# Minibinder variants against 50S ribosomal protein L29

The target is 50S ribosomal protein L29 from Gordonia.

Target sequence: MATKPQNVRSGVAGPANVSRPDRAELMSRAQSLLAQLTEIEERLQVAQKDGGLSGKAKVSDLTAKRDSVLRTLAALEKAKRALEPA

Starting binder and first template: NARKRRRIRELRRKIRRNKQTIKDAKIFIPFLKWFLRDSIALARKHGDYSHATIALIKWIKHHIKSAKRQIIELKQAIVDAKEEIAELEAELA

The predicted pose of the binder on its target:
Amino acid sequence: MATKPQNVRSGVAGPANVSRPDRAELMSRAQSLLAQLTEIEERLQVAQKDGGLSGKAKVSDLTAKRDSVLRTLAALEKAKRALEPA
Amino acid sequence: NARKRRRIRELRRKIRRNKQTIKDAKIFIPFLKWFLRDSIALARKHGDYSHATIALIKWIKHHIKSAKRQIIELKQAIVDAKEEIAELEAELA
Repeated sequence: MATKPQNVRSGVAGPANVSRPDRAELMSRAQSLLAQLTEIEERLQVAQKDGGLSGKAKVSDLTAKRDSVLRTLAALEKAKRALEPA
Repeated sequence: NARKRRRIRELRRKIRRNKQTIKDAKIFIPFLKWFLRDSIALARKHGDYSHATIALIKWIKHHIKSAKRQIIELKQAIVDAKEEIAELEAELA
């Protein structure tokens, strides 16, 4: 149950440790990763306008970072499936 | 010919990386759809349709759309890379 405070654990049953994240923890981690994706998308737009070798190098670096964030989000899906019985 | 073989190796690495990214995106899209449904359900439960809540929902929808577009673009990049490899291999014969 995601309410406004992210540090409130009483609204999400279960322990606060990291062995098995609860629903609120998954949503918080997802929001952090999506914020990273938003920043990467914004930086990609700038780098693509720069052109040249410097712009191409930055686009390559940002694309690798985006791929890494996507991989982490895919791991969250696997963790979510461990929490939900369906 | 060394240059052409180096390019083939580079293209093969790009294909492997793009295939992995497509796999990750296909897994991550259902996660985002769940996140979207959960965010909408919470907004309805609490009657919270503030600008911040609507912005969050739009933000999640944006990333679902972006991931789907990325898959399409990566599939085309794989096709293009395979075609370039075939051309280079024919030139090396």

All structures and binding effects here come from computation, not measurement.

## F28Y+F31I

The F28Y+F31I variant's predicted affinity for the target decreases sharply. In the template, binder Phe28 rests on target Leu70 and Leu73, and binder Phe31 on target Ala30, Leu76, Glu77 and Lys80. The variant cannot be placed reliably. A hydroxyl crowding the leucines may be responsible, but the two mutations are not separated.

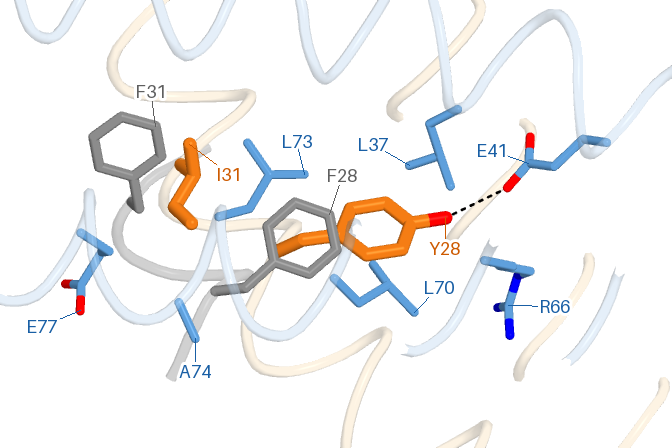
F28Y+F31I, with old side chains gray, new ones orange, and target residues, including Leu70, Leu73 and Glu77, blue. Here and below, any dashes link polar atoms that lie close in one sampled model; only those that persist from model to model count as bonds in the text.

## R17P+D38Q

Following R17P+D38Q, predicted binding is greatly enhanced. Binder position 17 makes no lasting contact before or after. Binder Gln38 replaces a salt bridge to target Arg23 with a hydrogen bond and stays against target Met27, while binder Phe28, Phe31 and Trp34 gain packing. A neutral amide may suit the methionine better, though either mutation could contribute. This becomes the template.

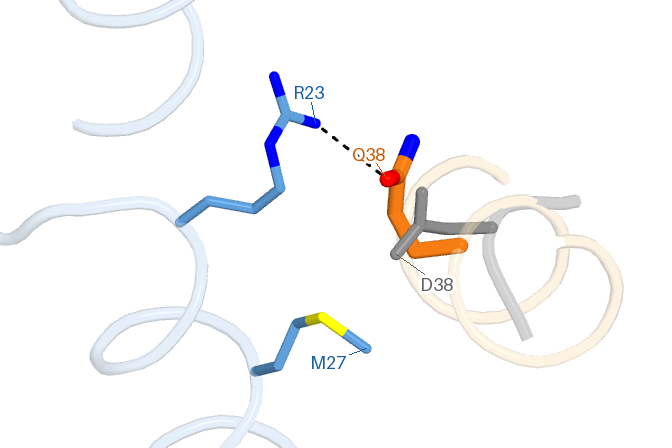
D38Q with target Arg23 and Met27.

## I27V+F35D

Introducing I27V+F35D gives a steep decline in predicted binding. Binder Ile27 originally lies against target Ala74 and Glu77, and binder Phe35 covers target Met27, Ala30, Gln31 and Leu34. No dependable bound arrangement emerges for the variant. Burying a carboxylate on that largely nonpolar patch is the likelier cause, although the shorter valine may add to it.

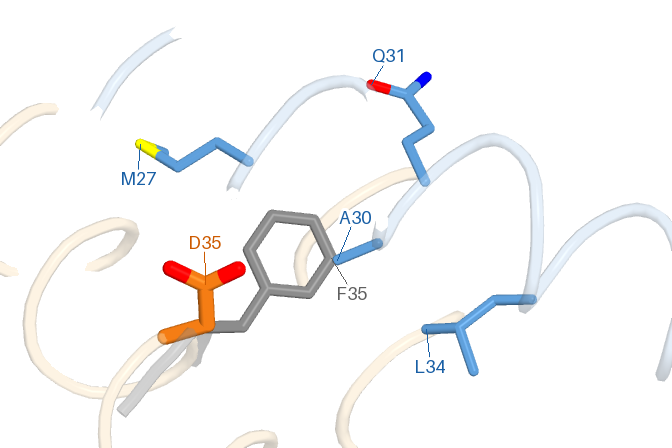
F35D, overlaid on the template's pose, with target Met27, Ala30, Gln31 and Leu34.

## F31D+L56K

When F31D+L56K is modeled, the complex is strongly destabilized. In the template, binder Phe31 spans target Ala30, Leu73, Leu76, Glu77 and Lys80, whereas binder Leu56 only grazes target Gln31. The variant's docking is uncertain. Aspartate plausibly fares badly among leucines and beside a glutamate, but the lysine cannot be ruled out.

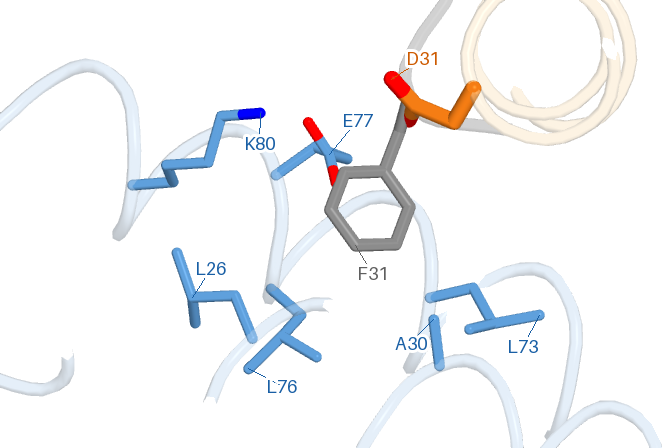
F31D with target Ala30, Leu73, Leu76, Glu77 and Lys80.

## W59L+Q70Y

The W59L+Q70Y variant's predicted affinity increases. Binder Leu59 keeps target Leu34 but gives up tryptophan's contacts with target Gln31, Ala35 and Thr38. Where glutamine hardly reached, binder Tyr70 lies against target Arg66 and Leu70 and hydrogen-bonds to Asp67. Binder Leu56 and Ile60 also gain packing. The ring's reach, a closer fit of helix 2, or both may explain the gain. Both mutations enter the template.

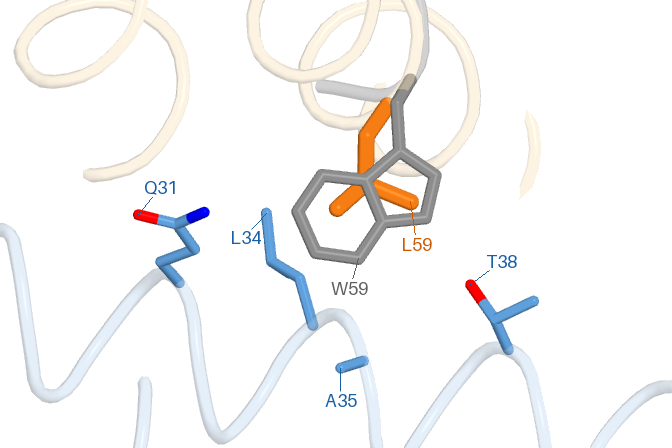
W59L with target Gln31, Leu34, Ala35 and Thr38.

## F28A

Following F28A, computed binding is enhanced. Phenylalanine touches target Leu70, Leu73 and Ala74, while alanine keeps only Leu73. Binder Ile27 now reaches target Lys78 and binder Leu32 reaches target Leu73, although binder Trp34 and His63 lose hydrogen bonds. Removing bulk may let the neighbors settle closer, which would also fit the earlier result with tyrosine here. F28A joins the template.

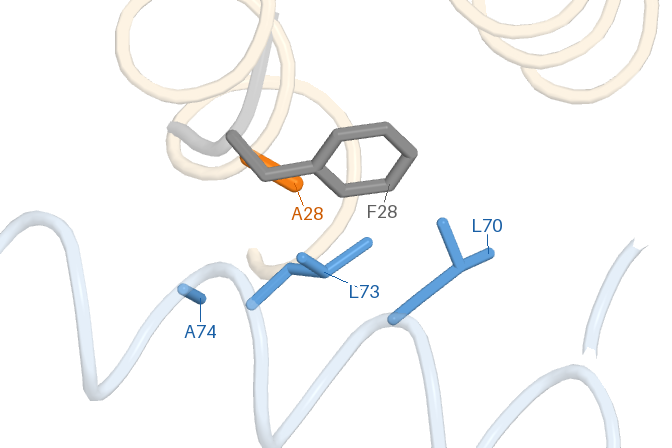
F28A with target Leu70, Leu73 and Ala74.

## F35Y

Introducing F35Y gives no real shift in predicted binding. Tyrosine covers the same target residues as phenylalanine: Met27, Ala30, Gln31 and Leu34. Binder Leu56 and Ser66 lose contacts elsewhere. The ring seems to do the work, with the hydroxyl merely tolerated, and the template keeps Phe35.

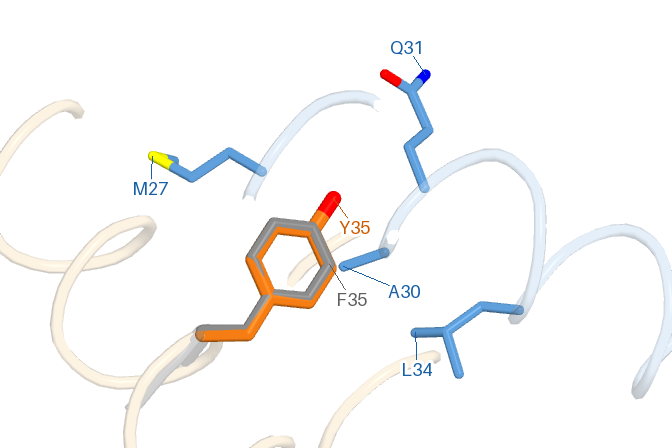
F35Y with target Met27, Ala30, Gln31 and Leu34.

## Y70R

When Y70R is modeled, the complex is essentially unaffected. Binder Arg70 trades tyrosine's packing and hydrogen bond for a salt bridge to target Asp67, but sits near the positive charge of target Arg66. Binder Thr21 also loses its hydrogen bond to Asp67. Gains and losses may cancel, and the template stands.

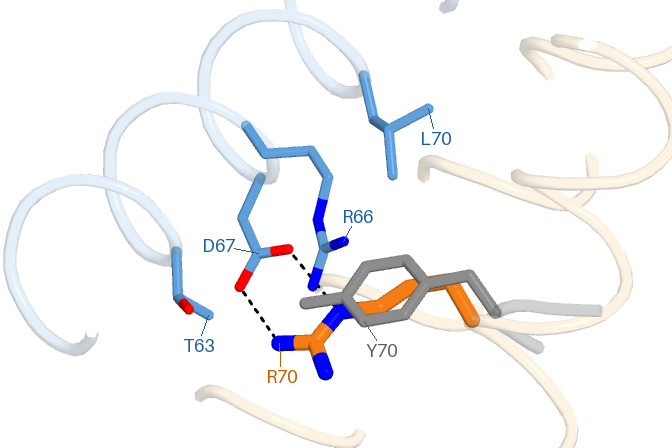
Y70R with target Arg66, Asp67 and Leu70.

## F31H+Y70R

The F31H+Y70R variant's predicted affinity is maintained. Binder His31 lets go of target Leu26, Ala30 and Leu73, keeps Leu76, Glu77 and Lys80, and adds a hydrogen bond to Glu77. Binder Arg70 again pairs with target Asp67 near Arg66. The new hydrogen bond may offset the smaller footprint. Neither mutation is kept.

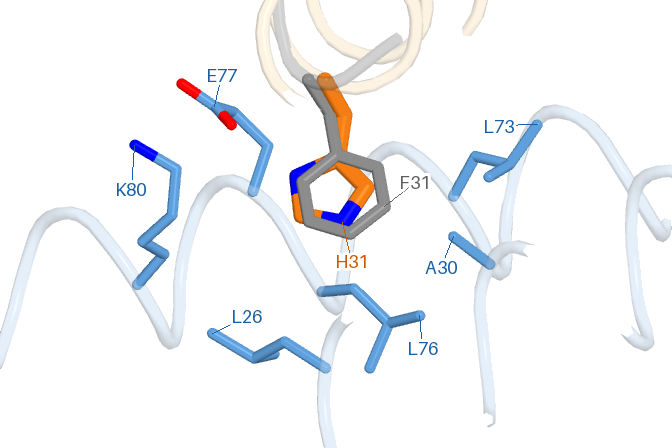
F31H with target Leu26, Ala30, Leu73, Leu76, Glu77 and Lys80.

## H62K

Following H62K, predicted binding is about the same. Binder His62 rests against target Glu41 and hydrogen-bonds to it, whereas lysine scarcely reaches it despite the opposite charge. Binder His63 also loses its bond to Glu41, suggesting these polar contacts contribute little. The template retains histidine.

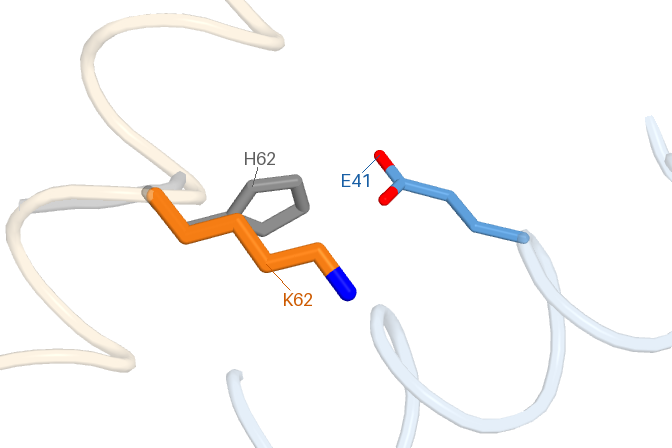
H62K with target Glu41.

## P30A+F35Y

Introducing P30A+F35Y brings no clear change in computed binding. Binder Ala30 settles against target Glu77, which proline only brushes. Binder Tyr35 holds target Met27, Ala30 and Leu34 but loses Gln31. These look like minor exchanges around an intact nonpolar center, and neither is carried forward.

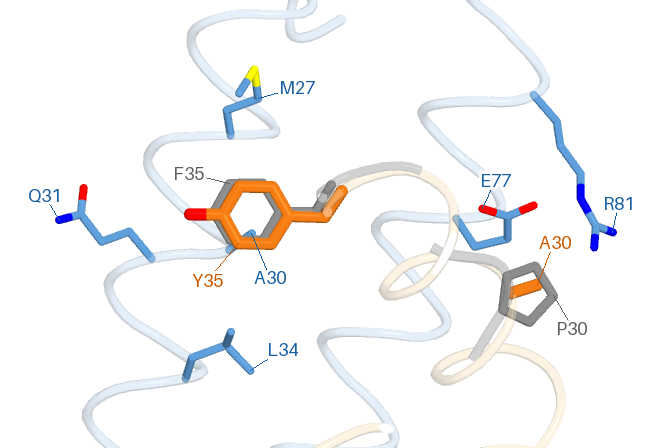
P30A+F35Y with target Met27, Ala30, Gln31, Leu34 and Glu77.

## F35L+Y70L

When F35L+Y70L is modeled, the complex is about as stable as before. Binder Leu35 retains only target Met27 and Ala30, and binder Leu70 only target Arg66. Smaller nonpolar side chains apparently suffice, so neither ring is essential, although the contacts do not explain why the losses cost so little. The template is unchanged.

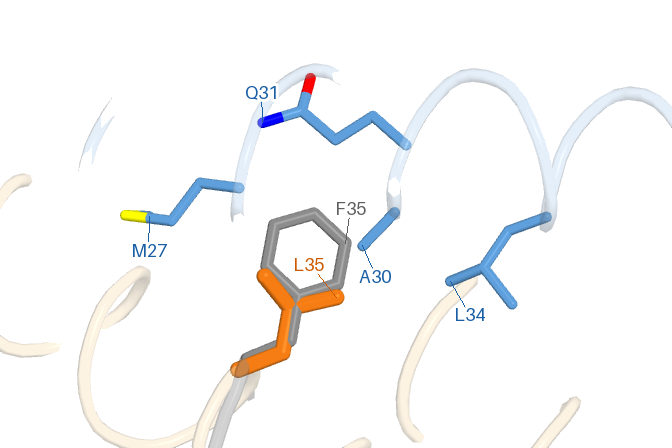
F35L with target Met27, Ala30, Gln31 and Leu34.

## P30S+F31V

The P30S+F31V variant's expected affinity holds steady. Binder Val31 keeps target Leu73, Leu76 and Glu77 but loses Leu26, Ala30 and Lys80. Binder Ser30 adds hydrogen bonds to target Glu77 and Lys80, perhaps compensating. Tolerance of valine points toward Tyr28 as the problem in F28Y+F31I, though the backgrounds differ. Neither mutation is adopted.

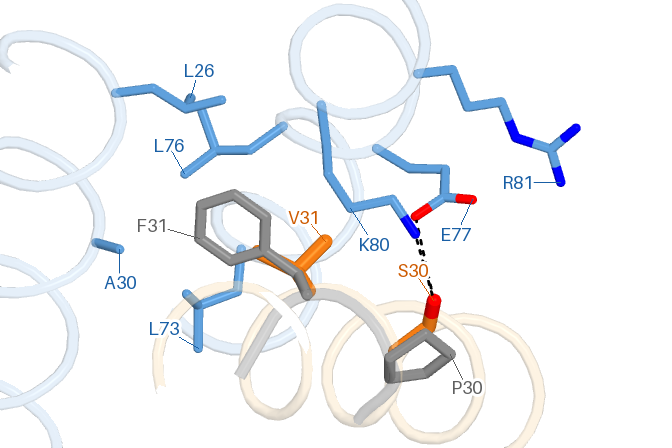
P30S+F31V with target Leu73, Leu76, Glu77 and Lys80.

## S39E

Following S39E, modeled binding is essentially unaltered. Serine and glutamate alike only skim target Met27. Binder position 39 probably lies far enough out for a charge to stay solvated. The template keeps serine.

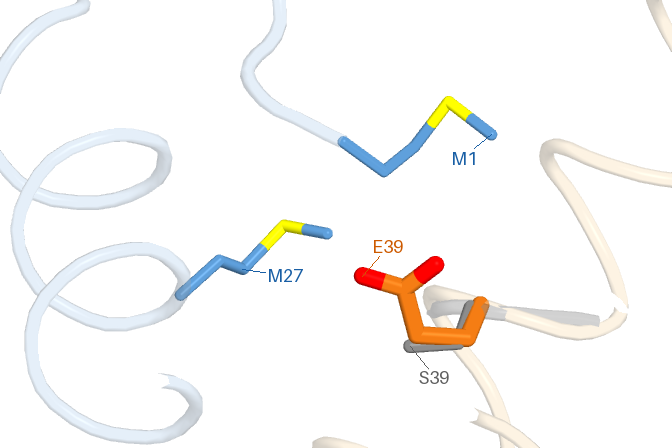
S39E with target Met1 and Met27.

## L42E+A55Q

Introducing L42E+A55Q yields no appreciable shift in predicted binding. Binder position 42 exchanges packing against target Met27 for a salt bridge with target Arg23, plausibly an even trade at the rim. Binder position 55 has no persistent contact in either form. The template stands.

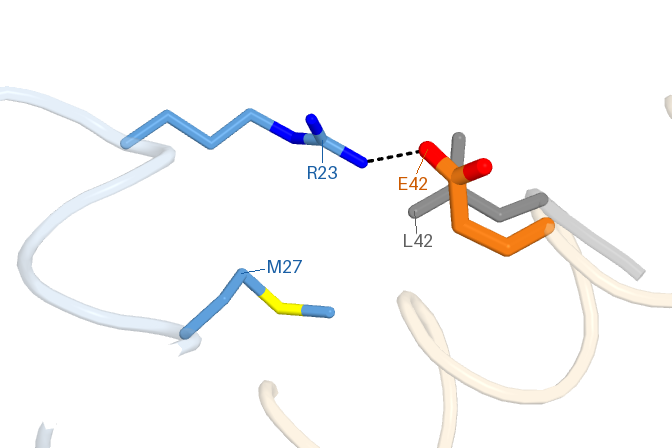
L42E with target Arg23 and Met27.

## H63W

When H63W is modeled, the stability of the complex hardly changes. Like histidine, binder Trp63 lies against target Leu34 and Leu37. It gives up hydrogen bonds to target Thr38 and Glu41 and leans on Glu41 instead. Added surface may balance the lost bonds. His63 stays in the template.

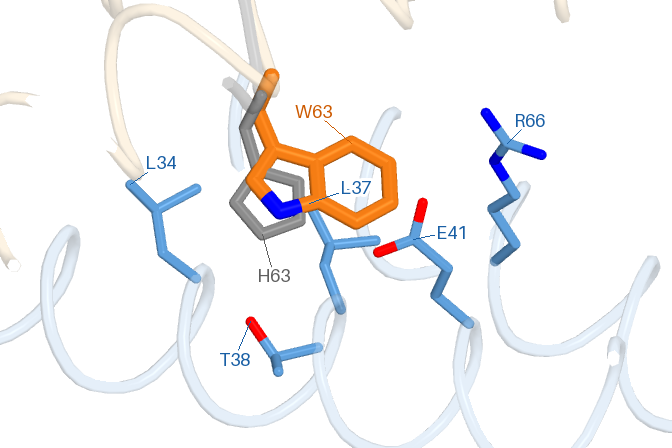
H63W with target Leu34, Leu37, Thr38 and Glu41.

## I60V+H63F

The I60V+H63F variant's computed affinity is maintained. The shorter binder Val60 nearly loses target Leu34, while binder Phe63 covers target Leu34, Leu37, Thr38 and Glu41 without histidine's hydrogen bonds. As with tryptophan, ring packing appears sufficient here. Neither mutation is kept.

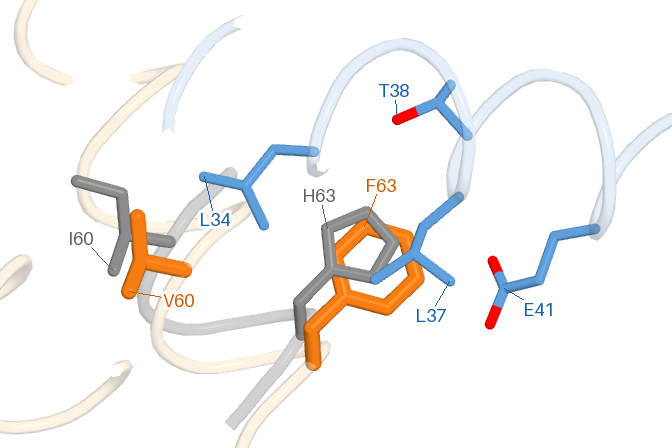
I60V+H63F with target Leu34, Leu37, Thr38 and Glu41.

## D24W+F31Y

Following D24W+F31Y, predicted binding stays level. Binder Trp24 replaces a salt bridge to target Arg71 with packing across target Leu70, Arg71 and Ala74, possibly of similar worth. Binder Tyr31 preserves phenylalanine's contacts, hydrogen-bonds to the backbone of target Leu26, and bonds through its own backbone to target Glu77. These additions bring no evident net gain, and the template stands.

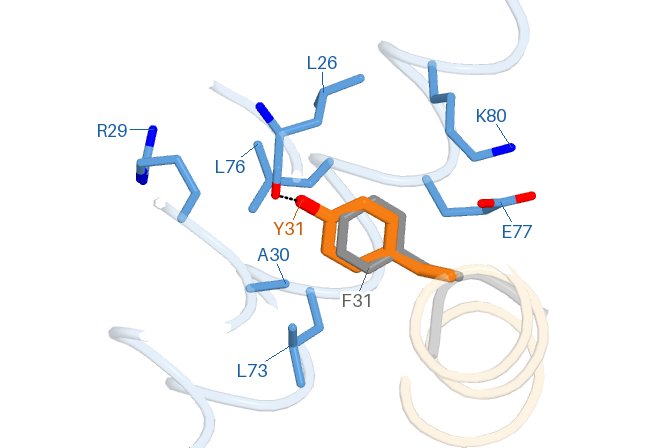
F31Y with target Leu26, Ala30, Leu73, Leu76, Glu77 and Lys80.

## L32K+L42M

Introducing L32K+L42M leaves expected binding about where it was. Binder Lys32 keeps target Leu34 but loses Leu73, and binder Met42 has only a glancing contact with target Met27, where leucine packs. Lysine's hydrocarbon stem may partly stand in for leucine. Neither mutation is carried forward.

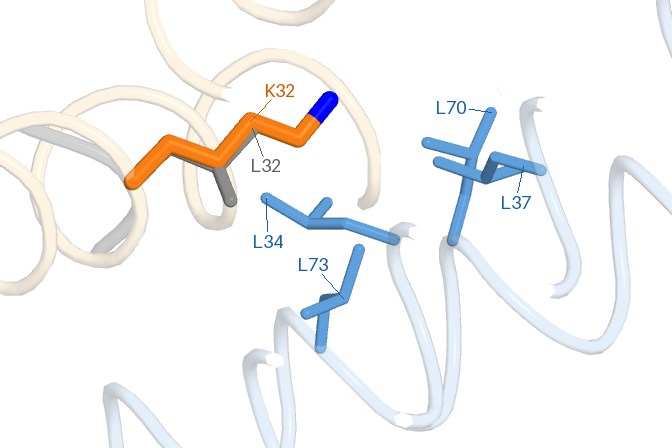
L32K with target Leu34, Leu37, Leu70 and Leu73.

## R17P+F28A+D38Q+W59L+Q70Y

The best design overall is the template reached with F28A, predicted to bind far better than the start and modeled with a confident interface.

Final sequence: NARKRRRIRELRRKIRPNKQTIKDAKIAIPFLKWFLRQSIALARKHGDYSHATIALIKLIKHHIKSAKRYIIELKQAIVDAKEEIAELEAELA

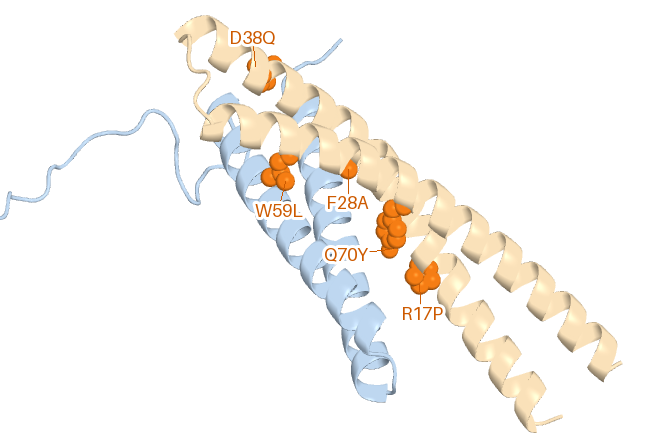
The final complex, with the target pale blue, the binder pale orange, and side chains that differ from the start as orange spheres.

## What the target wants from a binder

The predictions favor a nonpolar center on binder helix 1. Phe31 bridges target Leu26, Ala30, Leu73 and Leu76, and Phe35 covers target Met27, Ala30 and Leu34, supported by binder Ile27, Leu32 and Trp34. In the combinations tried, position 31 accepts tyrosine, histidine or valine, and position 35 accepts tyrosine or leucine. At position 28, small alanine is favored over phenylalanine, the only gain traced to a single mutation.

On binder helix 2, the models favor Leu59 together with Tyr70, and accept histidine, phenylalanine or tryptophan at position 63 against target Leu34 and Leu37. Near target Arg23 and Met27, they favor neutral binder Gln38, tested only alongside Pro17. The new salt bridges from binder positions 42 and 70 offer no predicted advantage.

The predictions argue against a bulky ring at binder position 28 and aspartate at 31 or 35, though each aspartate was modeled with a second mutation.